Substitutions in a nanobody against a bacterial Kunitz-domain protein

The target, a bacterial BPTI/Kunitz inhibitor domain-containing protein, poses a mixed chemical problem. Its site sets acidic side chains beside aromatic and aliphatic ones and exposed backbone, so a binder must accommodate charge, cover greasy surface and satisfy hydrogen bonds all at once. Every structure and binding outcome here is a computed prediction, unsupported by any measurement.

Target sequence: MRYTLILFIIFLSSCDIFDDEGDQLGTCVFYELNTNYDPPLNEYDCWDDISQTACGGTWYLDQSCSEFCEEKQNEQYTLCNTY

Starting nanobody: QVQLVESGGGLVQAGGSLRLSCAASGRTDSIKAMGWFRQAPGKEREIVGAIVWKYGAKYYADSVRGRVTISRDYAQNTVYLQMNSLKPEDTAVYYCAAEDERSRGKLSRRDSYDYWGQGTQVTVSS

Numbering is sequential along each chain and follows no antibody scheme. Substitutions are always in the binder. Each candidate is built from and compared with the reference, the best design so far, which is initially the starting nanobody.

1. L107I alters a CDR3 leucine that rests against target Y37 and L79. Predicted affinity is retained from the reference. Isoleucine keeps L79 but lets go of Y37, suggesting that the exact shape here matters little. The reference stays.

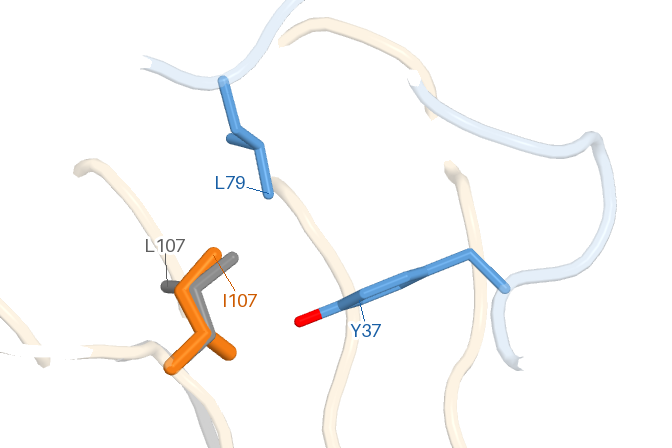
L107I beside target Y37 and L79, with the old side chain gray, the new one orange and target residues blue. The close-ups each come from a single predicted structure, whose polar contacts are dashed; the text follows the consensus of the predictions, so the two can differ.

2. S103L/L107I repeats that substitution and also replaces a serine that grazes target T82. The computed effect on binding is neutral. L103 finds no lasting partner, and I107 now touches Y37 instead of L79. Binder K54 and K106 gain hydrogen bonds while V52 and A57 lose packing, perhaps an even trade. Neither substitution is kept.

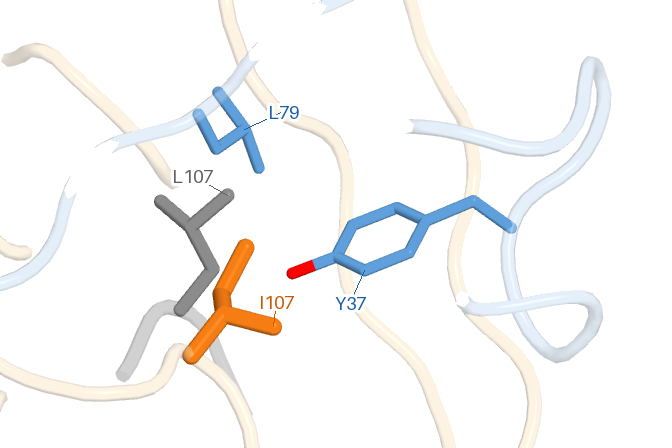
L107I with target Y37 and L79.

3. K106G removes a CDR3 lysine that forms salt bridges with target E43 and D45. Modeling suggests that the binder loses affinity. The glycine backbone bonds to target Y83, and binder K32 to target N81, but these apparently cannot replace a positive charge among carboxylates. The lysine stays.

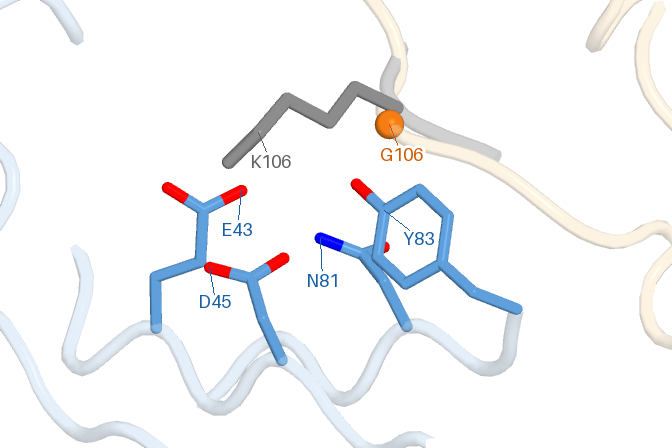
K106G with target E43, D45, N81 and Y83.

4. Y59Q/G105S changes a CDR2 tyrosine lying against target N36 and Y37, and a CDR3 glycine that pairs backbone to backbone with target T82. Predicted affinity falls below the reference. No reliable bound arrangement emerges, so new contacts cannot be read. Losing the ring or crowding the backbone pairing could each be responsible.

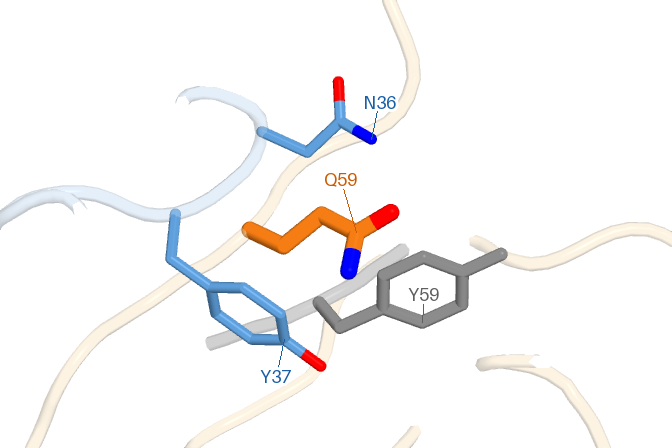
Y59Q with target N36 and Y37.

5. Y55R/G105S alters the same glycine along with a CDR2 tyrosine that covers target Q76, Y77 and T78 and hydrogen-bonds to the backbone of E75 and Y77. The computed effect is strongly unfavorable, and the binder's placement becomes uncertain. Flexible arginine may be a poor stand-in for a ring that both packs and bonds, though G105S could share the blame.

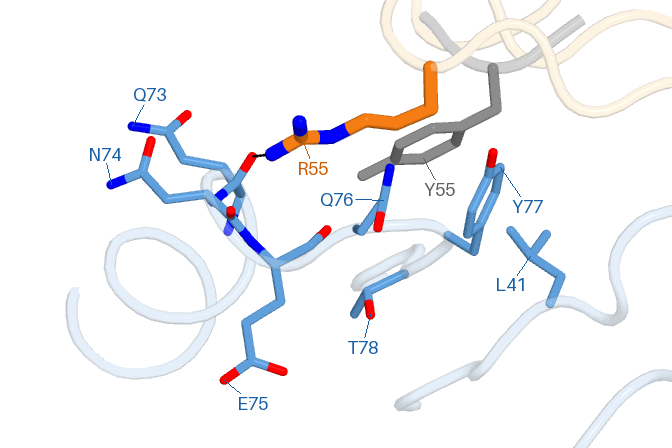
Y55R with target L41 and the stretch from Q73 to T78.

6. A57V/K58M changes an alanine nestled against target Y37, P39 and L41, and a lysine whose backbone bonds to that of target D38. Modeling suggests a large loss of affinity, with no dependable pose. Valine branches close to the main chain and might disturb the neighboring backbone bond, but its effect cannot be separated from methionine's.

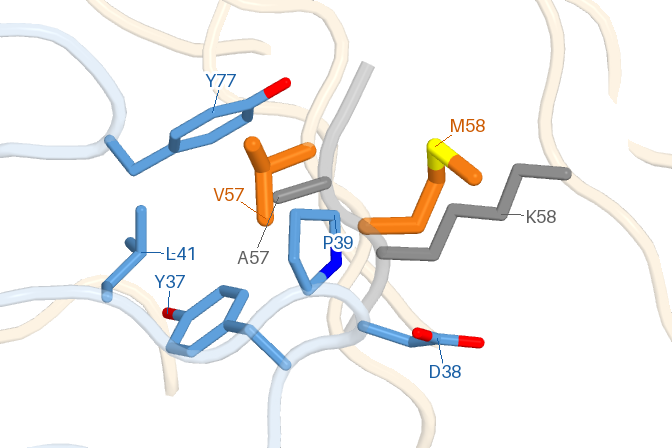
A57V/K58M with target Y37, D38, P39, L41 and Y77.

7. A57R/G105T replaces that same alanine and the glycine paired with target T82. Predicted affinity drops far below the reference, and the complex is too uncertain to interpret. A charge on a nonpolar patch and a branched residue at a close backbone contact are both plausible liabilities.

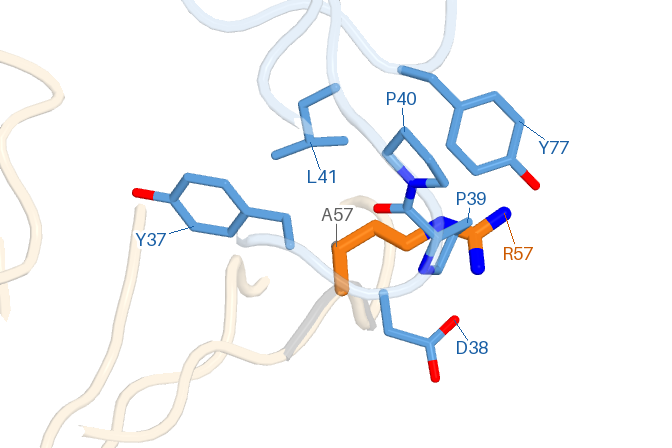
A57R laid onto the earlier design's pose, with target Y37, P39 and L41 among the residues drawn.

8. G105N/S108H changes the glycine at target T82 and a serine that only brushes target Y37. The computed effect is strongly unfavorable, again without a trustworthy pose. Serine, threonine and asparagine at 105 have now all accompanied losses, hinting that glycine's small size or flexibility matters, although none was tested alone.

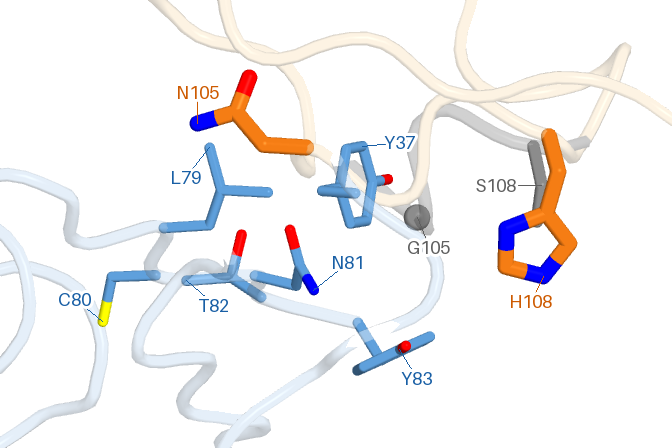
G105N/S108H laid onto the earlier design's pose, with target Y37 and L79 through Y83.

9. Y55R/K58T replaces the tyrosine covering target Q76 to T78 and the lysine paired with target D38. Modeling suggests that the binder loses much of its affinity, and its position is unresolved. Y55R has now fared badly with different partners, which casts suspicion on it without clearing K58T.

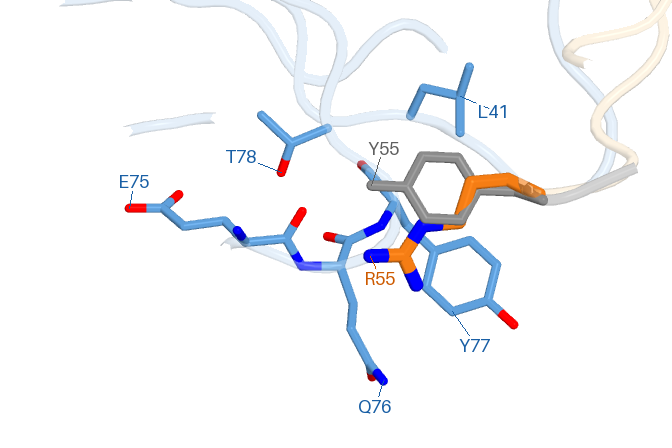
Y55R laid onto the earlier design's pose, with target L41 and E75 through T78.

10. A57L enlarges the alanine touching target Y37, P39 and L41. Predicted affinity holds level. Leucine keeps P39 and L41. Binder Y60 and K54 gain hydrogen bonds to target N36 and T78, while V52 loses its packing and Y55 its bond to target Y77. The loop seems to make room at no net profit, and the reference is unchanged.

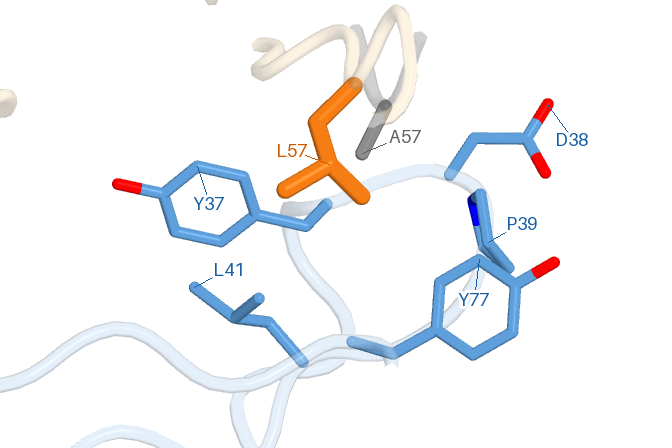
A57L with target Y37, D38, P39, L41 and Y77.

11. A57M/K106S alters that alanine and the lysine bridging target E43 and D45. The computed effect is strongly unfavorable, with no credible pose to inspect. Since leucine fits at 57 and K106G alone is costly, the missing charge is the likelier cause, though methionine may add to it.

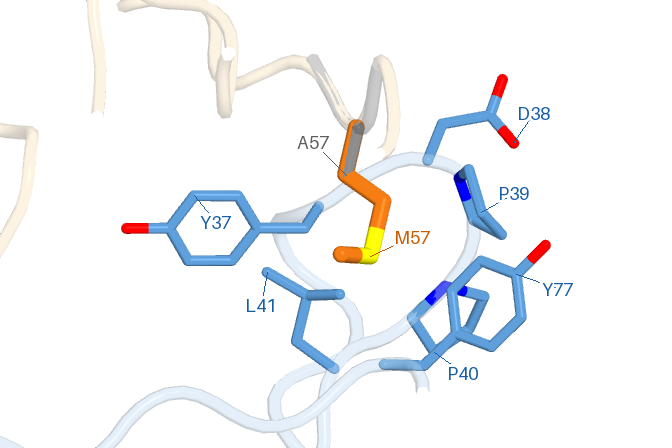
A57M laid onto the earlier design's pose, with target Y37, P39 and L41 among the residues drawn.

12. S108D puts an acid in place of the serine at the fringe of target Y37. Modeling suggests that the binder retains its affinity. Aspartate makes no persistent contact, probably lying too far out for its charge to matter. It is not carried forward.

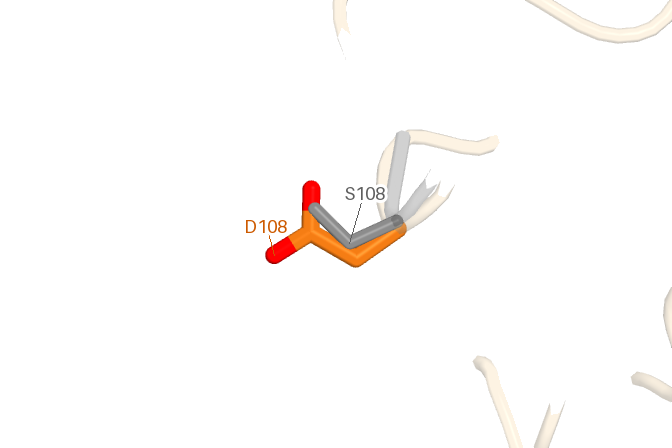
S108D, with no target residue near enough to draw.

13. K106R exchanges the lysine at target E43 and D45 for another base. Predicted affinity improves over the reference. Arginine keeps those salt bridges, packs against both acids and also reaches target E32. Binder R65 picks up target N36, while V52, A57 and L107 shed some packing. The broad guanidinium group probably spans the acidic cluster better than lysine's compact tip. This candidate becomes the reference.

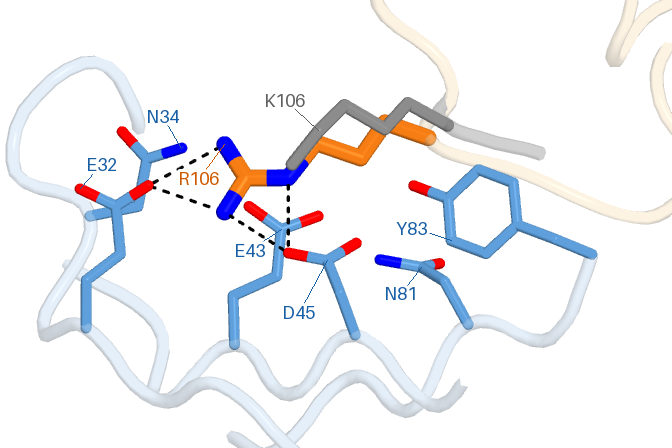
K106R with target E32, N34, E43, D45, N81 and Y83.

14. V52M/K58N changes a CDR2 valine touching target Y37 and the lysine backbone-bonded to target D38. The computed effect is strongly unfavorable, and no convincing complex forms. Methionine might crowd Y37, or asparagine might reshape the loop, but nothing distinguishes these explanations.

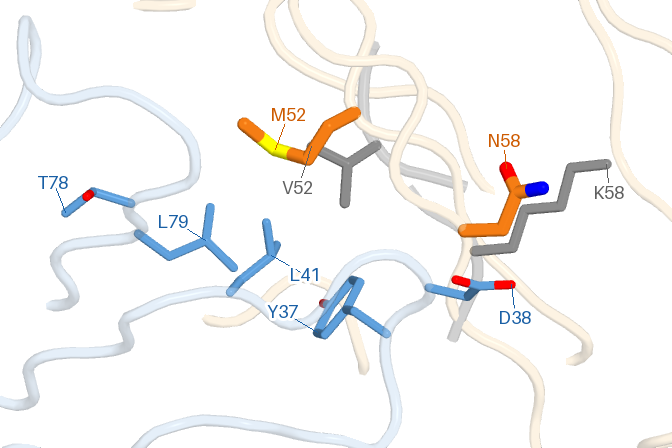
V52M/K58N with target Y37, D38, L41, T78 and L79.

15. Y59F/R106D trims the hydroxyl from the tyrosine on target N36 and Y37, and reverses the charge facing target E32, E43 and D45. Modeling suggests a large loss of affinity. F59 keeps only Y37. D106 bonds to target N81 and Y83 but sits close to the like charges of E43 and D45. Repulsion replacing attraction is the likely main cost, although Y59F may contribute.

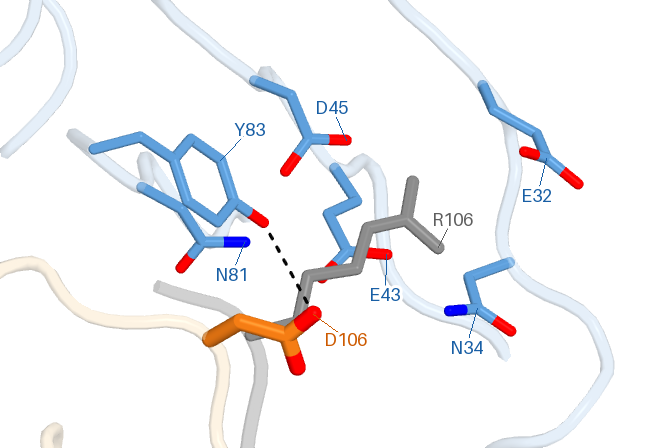
R106D with target E32, N34, E43, D45, N81 and Y83.

16. R104Q/R109E replaces two CDR3 arginines: R104 packs against target Y83 and bonds to its backbone, while R109 scarcely reaches it. Predicted affinity rises above the reference. Q104 gives up the hydrogen bond but lies against both T82 and Y83, and E109 has no stable partner. Binder A57 regains target P39, while R65 and R106 lose some packing. These contacts do not clearly explain the gain, and both substitutions enter the reference together.

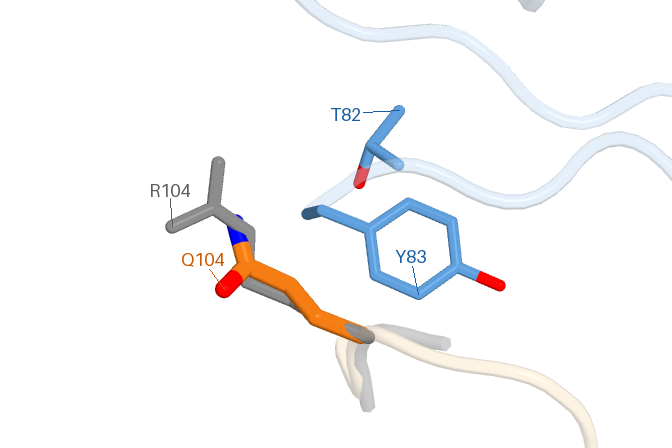
R104Q with target T82 and Y83.

17. K58I replaces the lysine whose backbone pairs with target D38. The computed effect is neutral. Isoleucine preserves the pairing, and binder Y60 adds a backbone bond to target N36. Position 58 apparently works through its main chain, so lost charge there is an unlikely explanation for candidates 6, 9 and 14. The reference keeps lysine.

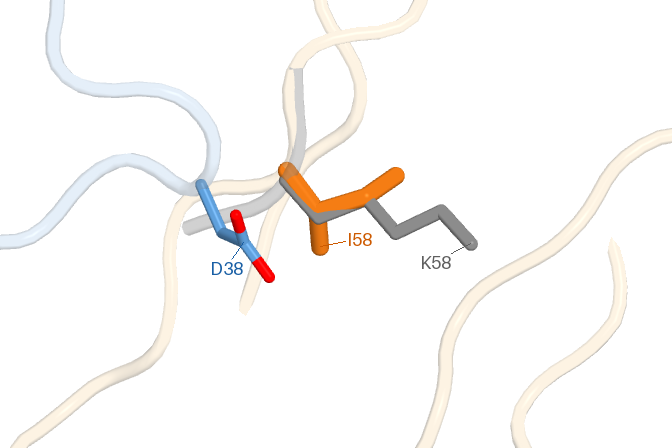
K58I with target D38.

18. K32T/L107R changes a CDR1 lysine with no regular target contact and the leucine that now touches only target Y37. Modeling suggests that the binder gains affinity. T32 stays out of contact, while R107 hydrogen-bonds to target N81. Binder K54, Y55 and Y60 gain contacts with target T78, L41 and N36 respectively, and A57 loses target P39. A long polar side chain may suit 107 on this acidic target, but K32T could also contribute. Both join the reference.

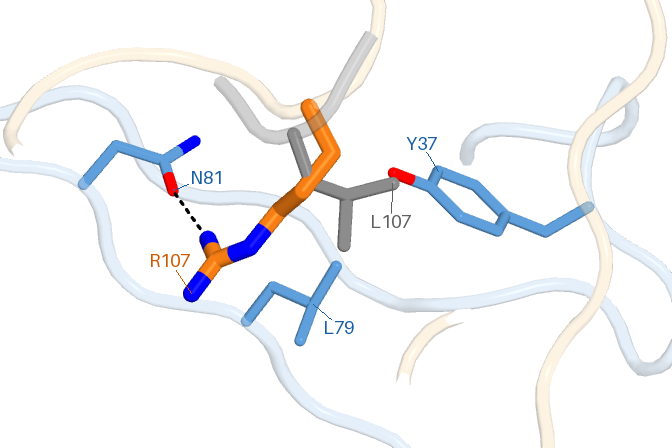
L107R with target Y37, L79 and N81.

19. Y55S/G56H shrinks the tyrosine, now engaging target L41 and E75 through T78, and enlarges a glycine that skims target D38. Predicted affinity falls far below the reference. Neither new residue holds a contact, and binder K54 loses its bond to target T78. Serine probably cannot fill the ring's place, though histidine may also disturb the loop. The pair is discarded.

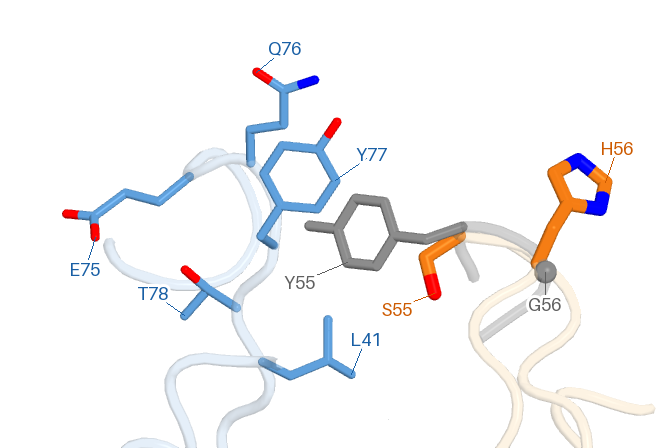
Y55S/G56H with target L41 and E75 through T78.

The best design overall is candidate 18, carrying K32T/R104Q/K106R/L107R/R109E. It is predicted to bind far better than the starting nanobody, with moderate confidence in the modeled interface.

Final nanobody: QVQLVESGGGLVQAGGSLRLSCAASGRTDSITAMGWFRQAPGKEREIVGAIVWKYGAKYYADSVRGRVTISRDYAQNTVYLQMNSLKPEDTAVYYCAAEDERSQGRRSERDSYDYWGQGTQVTVSS

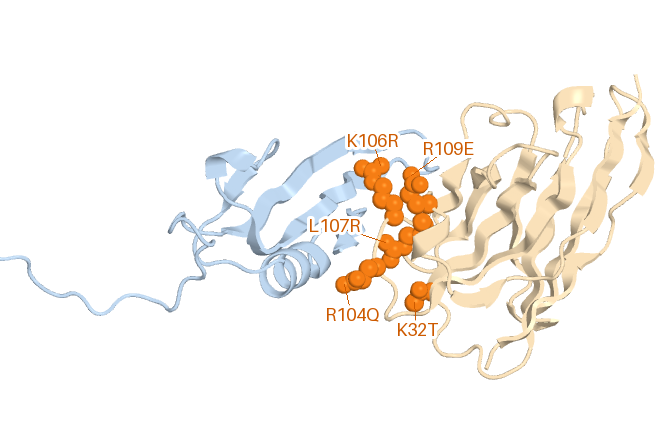
The final complex, with the target pale blue, the binder pale orange and side chains that differ from the start as orange spheres.

What does this target want from a binder? The predictions most clearly favor a positive charge at binder position 106, preferably arginine, facing target E32, E43 and D45. Nearby, they favor glycine at 105 for backbone pairing with target T82. Glutamine at 104 against target T82 and Y83, and arginine at 107 toward target N81, also appear suitable, though each arrived with a second substitution.

In CDR2, the predictions favor tyrosine at 55, packing and hydrogen-bonding along target E75 to T78, and tyrosine at 59 against target N36 and Y37. Position 57 accepts alanine or leucine beside target L41. Position 58 accepts lysine or isoleucine, with its backbone paired to target D38. Binder K54 and framework residues Y60, D62 and R65 complete the modeled interface with hydrogen bonds to target T78, N36 and T35.

The predictions argue against removing or reversing the charge at 106. More tentatively, because the evidence comes from paired substitutions, they disfavor giving up either tyrosine ring, adding a side chain at 105 or placing arginine at 57.